Mutations in a minibinder against phosphoethanolamine N-methyltransferase

The target was phosphoethanolamine N-methyltransferase from Agaricomycetes.

Target sequence: MATEAPPDLASTLSPEELKAIIARGYDTIAPQYLAWSGPRPTTTRAAYVAQLLDLLDPGASILELGCGAGVPTTQTIAAHPKKFHVTGVDISAAQVALAREHIGRGRVAFEHADMAKLHYEEGSFEAVLAFYSIFHLPREEQPAMIGKVVKWLKPGGYLLLNMNTKDEVVHREDWMGAPMFSFGIGVEGNRRAFEEYGKGLKILVDEVAVEKVGRFEETFHWFFAQKE

Starting binder sequence: MREEVRRFFEEVIRLGGKEGWQLFLRRALELRRMIDAAETEEELRAILAEVEVFQDFVEERDGDPPLLYGLSVLAVRAEEKIEELRR

Modelled complex:
Amino acid sequence: MATEAPPDLASTLSPEELKAIIARGYDTIAPQYLAWSGPRPTTTRAAYVAQLLDLLDPGASILELGCGAGVPTTQTIAAHPKKFHVTGVDISAAQVALAREHIGRGRVAFEHADMAKLHYEEGSFEAVLAFYSIFHLPREEQPAMIGKVVKWLKPGGYLLLNMNTKDEVVHREDWMGAPMFSFGIGVEGNRRAFEEYGKGLKILVDEVAVEKVGRFEETFHWFFAQKE
Amino acid sequence: MREEVRRFFEEVIRLGGKEGWQLFLRRALELRRMIDAAETEEELRAILAEVEVFQDFVEERDGDPPLLYGLSVLAVRAEEKIEELRR
């Protein structure tokens, strides 16, 4: 009986407590991870970003949810000849500080915030991006986040994001020096979230894709959509 | 070399937390520097063999995706350099 597992540990913590743990985890790894891994984008992300940037008009306003240290995605957008305007948001203060250091100011602005608590006017952005970040929101917040993004997009604007493929809660007690959580609502849960909260979106891509670097593999569910 | 890597990784685990992570990172950055400095395929294959033992130990312990990712980046870097030297 010493091994009777408690219920989902995440269910015993408030959303604020979970998010603080997640923010501290990213604060712990931020400088070391960037120095160690370098700015090598995944093939799938790089390809979708390139397609999106080709579709956008010069000077378009882009929101990036979970921008991390701004590498490589924010850097790519900031250096693009179309001179996009980028707002990057991350819950980790350390990530935001690094992003500001790497990219500077001008057409790029960074905000330390919980994406679920953001308020923007309707139709503020030509594109909203969220890579490897939605799955750090509690499961019930993930569909609601889609709804907020749809509201923020201009008509004809684009959404590009990925989500976890499994319906699960992952807790790591020592994730590169700190506790960490991630969540998933499953492939069918993701589709239902888009059906229910993504009204007004035309789905261009709904794809489960494997990301590989040598022996390393991860699988994510990708959505590329256009607001009607 | 496998026994030395095992003892090193056991020390990383024993320290745990930030200290364990920092110890691992110092070795990983040293391996990257060694790959960049290597001038022969023989050197690179020796370094790659060490990286692969780290991969094995981390995978055996259901290691964190960022650790597995970073080790795989090192392995790919070494392999790409071997191919460059062959041209």

Every structure and effect reported here rests on a model's prediction of the interface, not on measurement.

Trial 1, Y69R in the binder's fourth helix, left predicted binding about the same. The tyrosine had packed against target S37, V213 and F216 and hydrogen-bonded to the backbone of target R40. Arginine kept the F216 contact and formed a salt bridge with target E218, but brought its positive charge close to R40. These effects may have cancelled, and the starting design remained the running best.

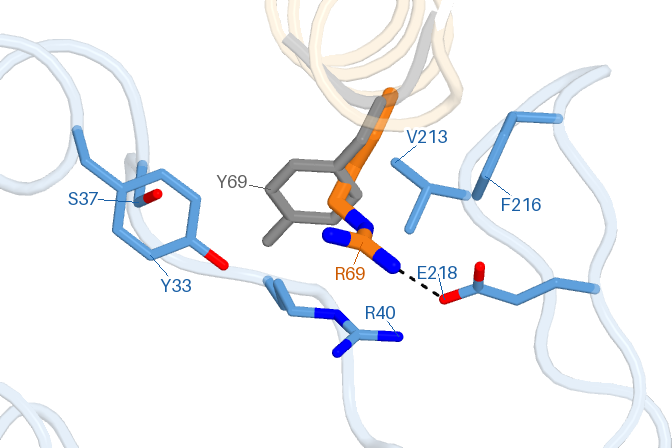
Y69R with target residues including R40, F216 and E218, the old side chain in gray, the new one in orange and the target's residues in blue. Dashes in these pictures mark polar contacts in a single prediction; the text goes by what most predictions agree on, which may be fewer bonds.

Trial 2 made G70L, one position along, with no real change in predicted binding. Glycine had only grazed target W36, whereas leucine packed against it. However, binder F24 lost its contact with that tryptophan and binder R32 lost its hydrogen bonds to the target backbone, so the mutation seemed to trade contacts more than add them. It was not kept.

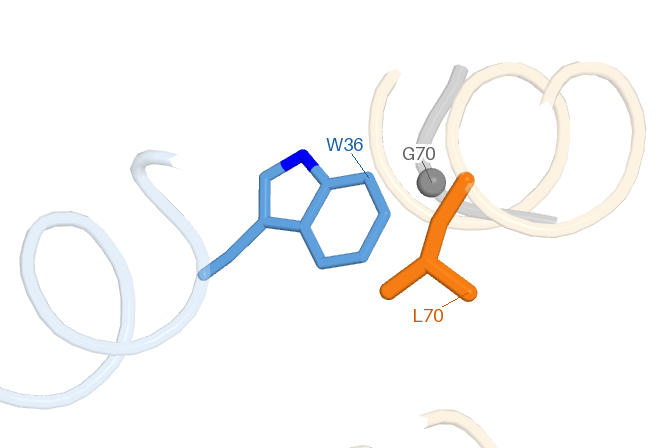
G70L beside target W36.

In trial 3, L71V in the same helix was expected neither to help nor to hurt. Leucine had reached target W36, and the shorter valine made no lasting contact with the target. Binder Y69 picked up packing on W36, perhaps compensating, while binder D64 lost its contacts. The running best was unchanged.

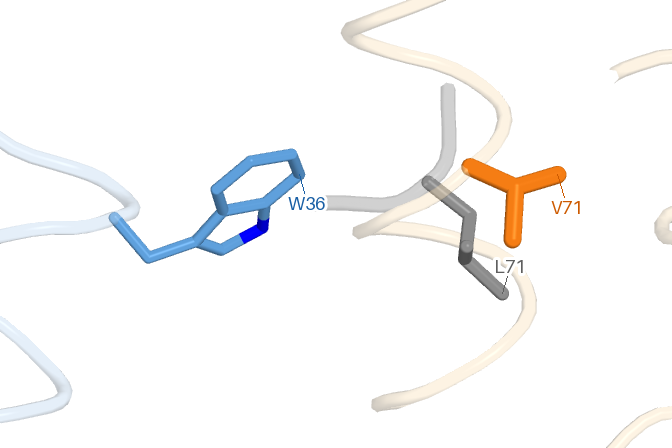
L71V beside target W36.

Trial 4 placed G63Y in the loop before the fourth helix, and the design was about as likely to bind, by the model. Glycine had scarcely met target R172. The new residue hydrogen-bonded to it through the backbone, making no evident use of its ring, and binder D64 lost its salt bridge to that arginine. Glycine was retained.

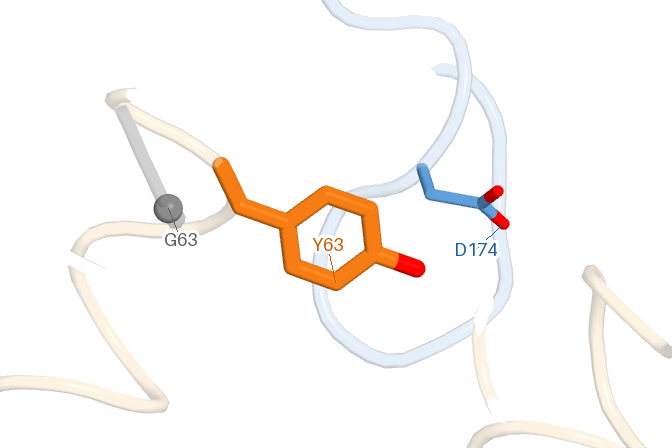
G63Y with target D174.

With L25K in the second helix, the design in trial 5 was predicted to bind more weakly. Leucine had lain against target Q32 and W36, but lysine held no stable contact. A nonpolar side chain probably covered this helical surface better than one whose charged tip favors water. The mutation was dropped.

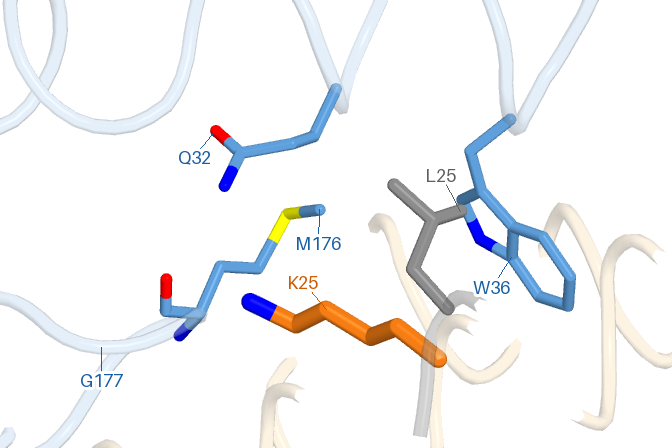
L25K with target Q32, W36, M176 and G177.

Trial 6 tested Y69S, which was expected to hurt badly. Serine hydrogen-bonded to target R40 and still touched F216, but gave up the tyrosine's packing on S37 and V213. Since the long arginine had been tolerated here, serine was probably too small to fill the space. Tyrosine stayed.

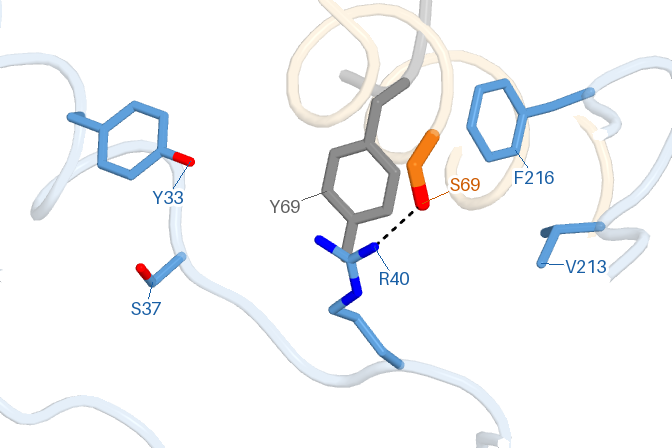
Y69S with target Y33, S37, R40, V213 and F216.

Trial 7 introduced F24Y in the second helix and made the design more likely to bind, by the model. Phenylalanine had packed against target W36. Tyrosine preserved that packing and, now carrying a hydroxyl, added a hydrogen bond to the same residue. Elsewhere, binder P65 gained contacts with target R172 and W175, and binder Y69 with W36, while binder D64 lost its salt bridge. The benefit could have come from the new bond or from this wider adjustment. The F24Y design became the running best.

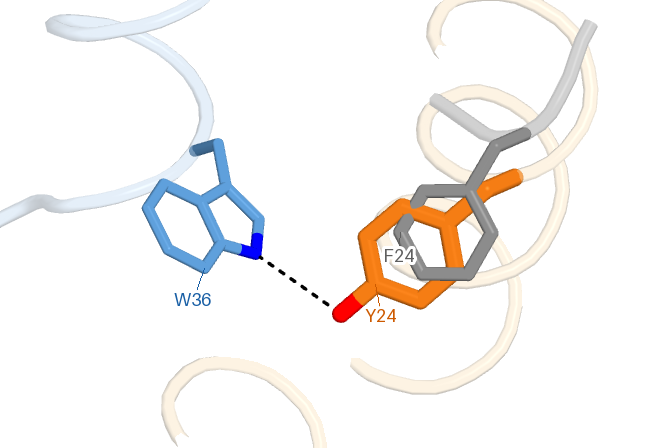
F24Y beside target W36.

In trial 8, Y69M on that new background was predicted to weaken binding. Tyrosine now packed against target W36, V213 and F216, and methionine reached only the last two. Binder D64 regained its contacts, but binder Q55 lost its hydrogen bond to target R215. Taken with arginine and serine, this suggested that position 69 suited a large side chain with a flat, hydrogen-bonding end, and that hydrophobicity alone was not enough. Methionine was not kept.

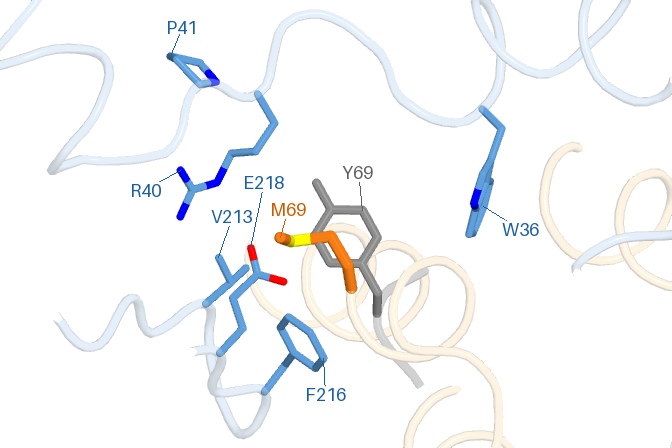
Y69M with target residues including W36, V213 and F216.

Trial 9, P66D near the start of the fourth helix, left the design far less likely to bind, by the model. Proline had rested against target W175 and M176. Aspartate replaced that packing with a salt bridge to target R172 and a hydrogen bond to W175, and neighboring binder P65 also came off W175. The polar bonds apparently could not make up for a rigid, nonpolar ring against two hydrophobic side chains. Proline stayed.

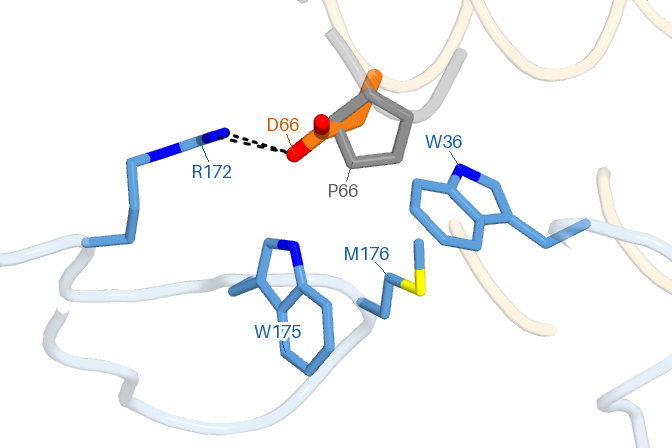
P66D with target W36, R172, W175 and M176.

Trial 10 made L68M in the fourth helix, and predicted binding was essentially unchanged. Both leucine and methionine packed against target F216, as might be expected of nonpolar side chains of similar size. Binder Y24 and L25 lost their packing on target W36, without an evident net cost. The running best kept its leucine.

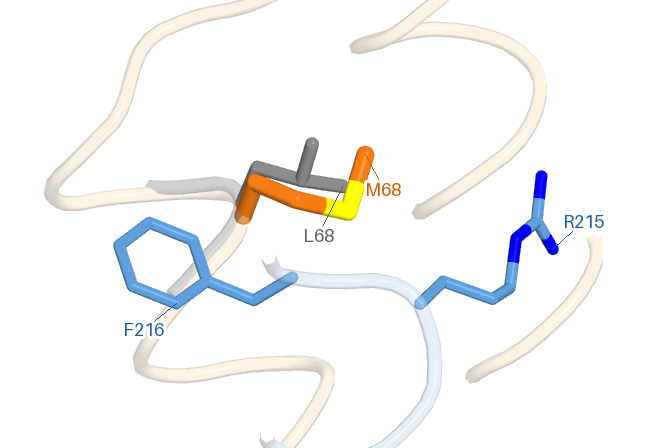
L68M with target R215 and F216.

For trial 11, Q55R in the third helix was expected to hurt severely. Glutamine had packed against target R215 and hydrogen-bonded to it. Arginine still made contact, but exchanged the hydrogen bond for two positive charges at close range. Repulsion was the likely cause, and the mutation was discarded.

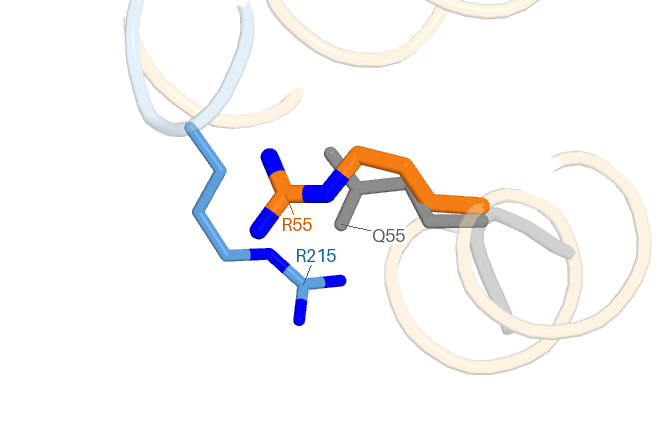
Q55R beside target R215.

Trial 12 put D64S in the loop leading into the fourth helix, and the design was predicted to bind more weakly. In the running best, the aspartate had no persistent target contact, while serine packed against target W175. Binder P65 lost its own W175 contact and binder Q55 its hydrogen bond to target R215, but other contacts appeared, so the interface gave no clear explanation. Aspartate was retained.

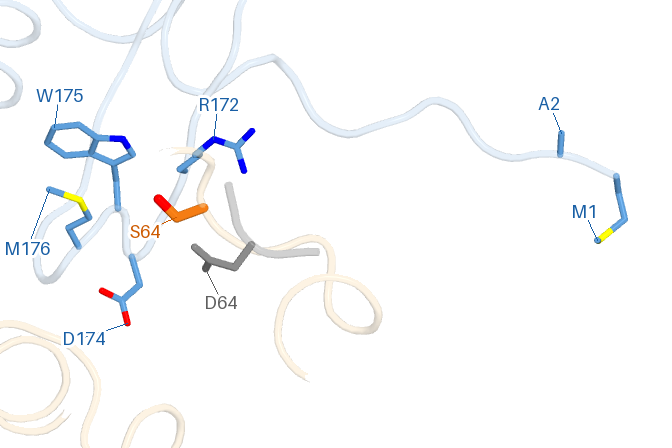
D64S with target residues including R172, D174, W175 and M176.

In trial 13, Q55E gave a design predicted to bind more tightly. Glutamate, nearly the same shape as glutamine, kept the packing against target R215 and turned the hydrogen bond into a salt bridge. Binder Y24 lost its packing on target W36. The order at position 55, with negative ahead of neutral and positive far behind, pointed to charge complementarity with R215. This design, carrying F24Y and Q55E, became the running best.

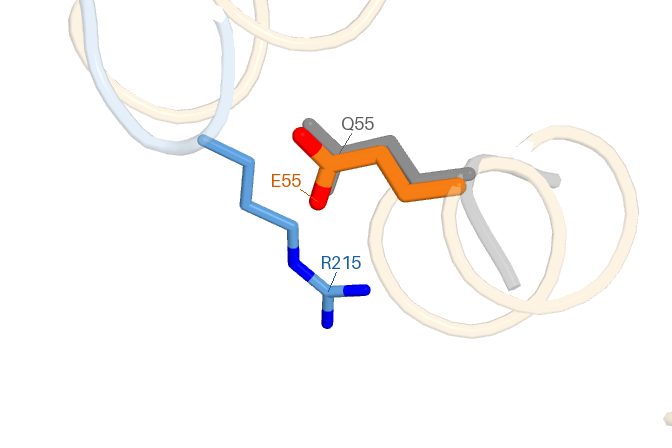
Q55E beside target R215.

Trial 14 applied P66D to the updated running best, and predicted binding was much weaker. This time the binder shifted on the target. Aspartate left the proline's site on target W175 and M176 to pack against and hydrogen-bond with target Y33. Binder G17 lost its backbone hydrogen bond to target D174, and binder W21 lost its hydrogen bond to target Q32 and its packing on W36. Aspartate had now found different polar partners on two backgrounds, and neither arrangement seemed to replace the proline's packing. It was again dropped.

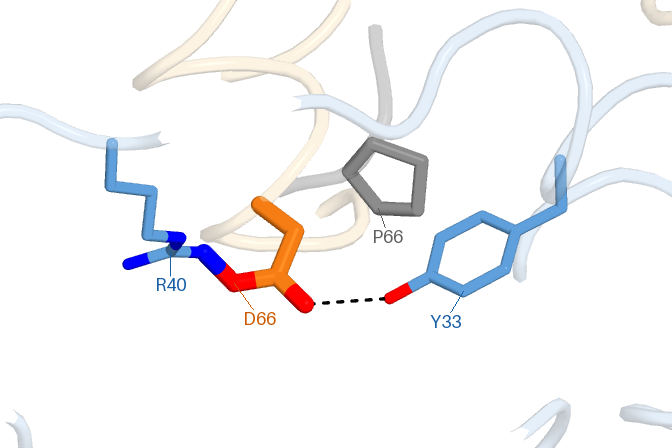
P66D with target Y33 and R40, the old binder laid onto the new pose.

Trial 15 tested L25Q in the second helix, which made the design far less likely to bind, by the model. Leucine had packed against target Q32 and W36. With glutamine, the model could not place the binder with confidence, so no new contacts could be read. Together with the lysine result, this suggested that the position needed nonpolar character, since even an uncharged polar side chain fared poorly. The mutation was not kept.

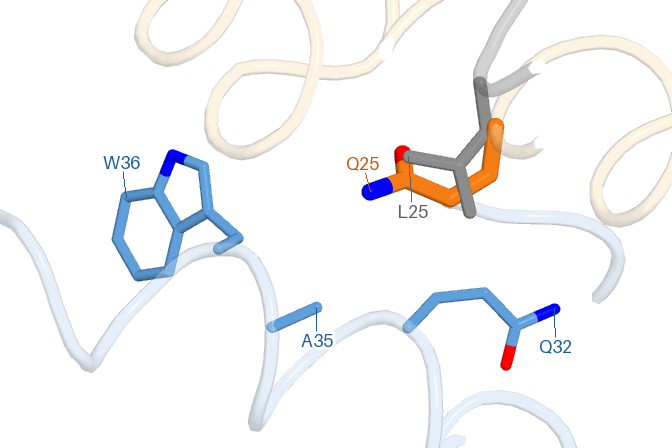
L25Q with target Q32, A35 and W36.

The best design overall was the one from trial 13, with F24Y and Q55E. It was predicted to bind much more tightly than the starting design, and its modelled interface was confident.

Final binder sequence: MREEVRRFFEEVIRLGGKEGWQLYLRRALELRRMIDAAETEEELRAILAEVEVFEDFVEERDGDPPLLYGLSVLAVRAEEKIEELRR

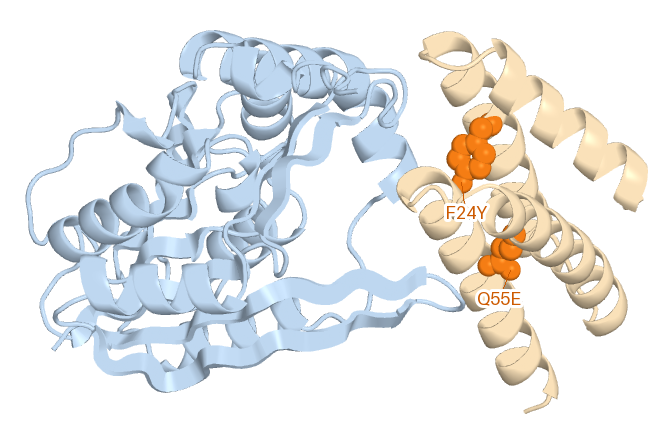
The whole final complex, with the target in pale blue, the binder in pale orange and the side chains that differ from the start as orange spheres.

For this target, the predictions favored nonpolar cover over several hydrophobic patches, together with negative charge around one arginine. Binder W21 and L25 covered target Q32 and W36, with W21 also reaching M176 and hydrogen-bonding to Q32. Binder P65 lay against target R172 and W175, and P66 against W175 and M176. Along the fourth helix, binder L68, Y69, S72 and V76 together covered target V213 and F216. Binder E55, D56 and E59 each formed a salt bridge with target R215, and the backbone of binder G17 hydrogen-bonded to target D174.

Among the binder positions tested, the predictions favored leucine at 25, proline at 66, an acid at 55 and a large side chain with a flat, polar end at 69. Leucine and methionine served equally at 68. Tyrosine was preferred at 24 and aspartate at 64, although neither held a steady target contact in the final model, leaving their roles uncertain. Added bulk at 63 or 70 and a smaller residue at 71 made little difference. The changes to avoid, by the model, were polar or charged residues at 25, aspartate at 66, a positive charge facing target R215, serine or methionine at 69, and serine at 64. A new hydrogen bond or salt bridge was not expected to help where it came at the cost of the mutated residue's nonpolar packing.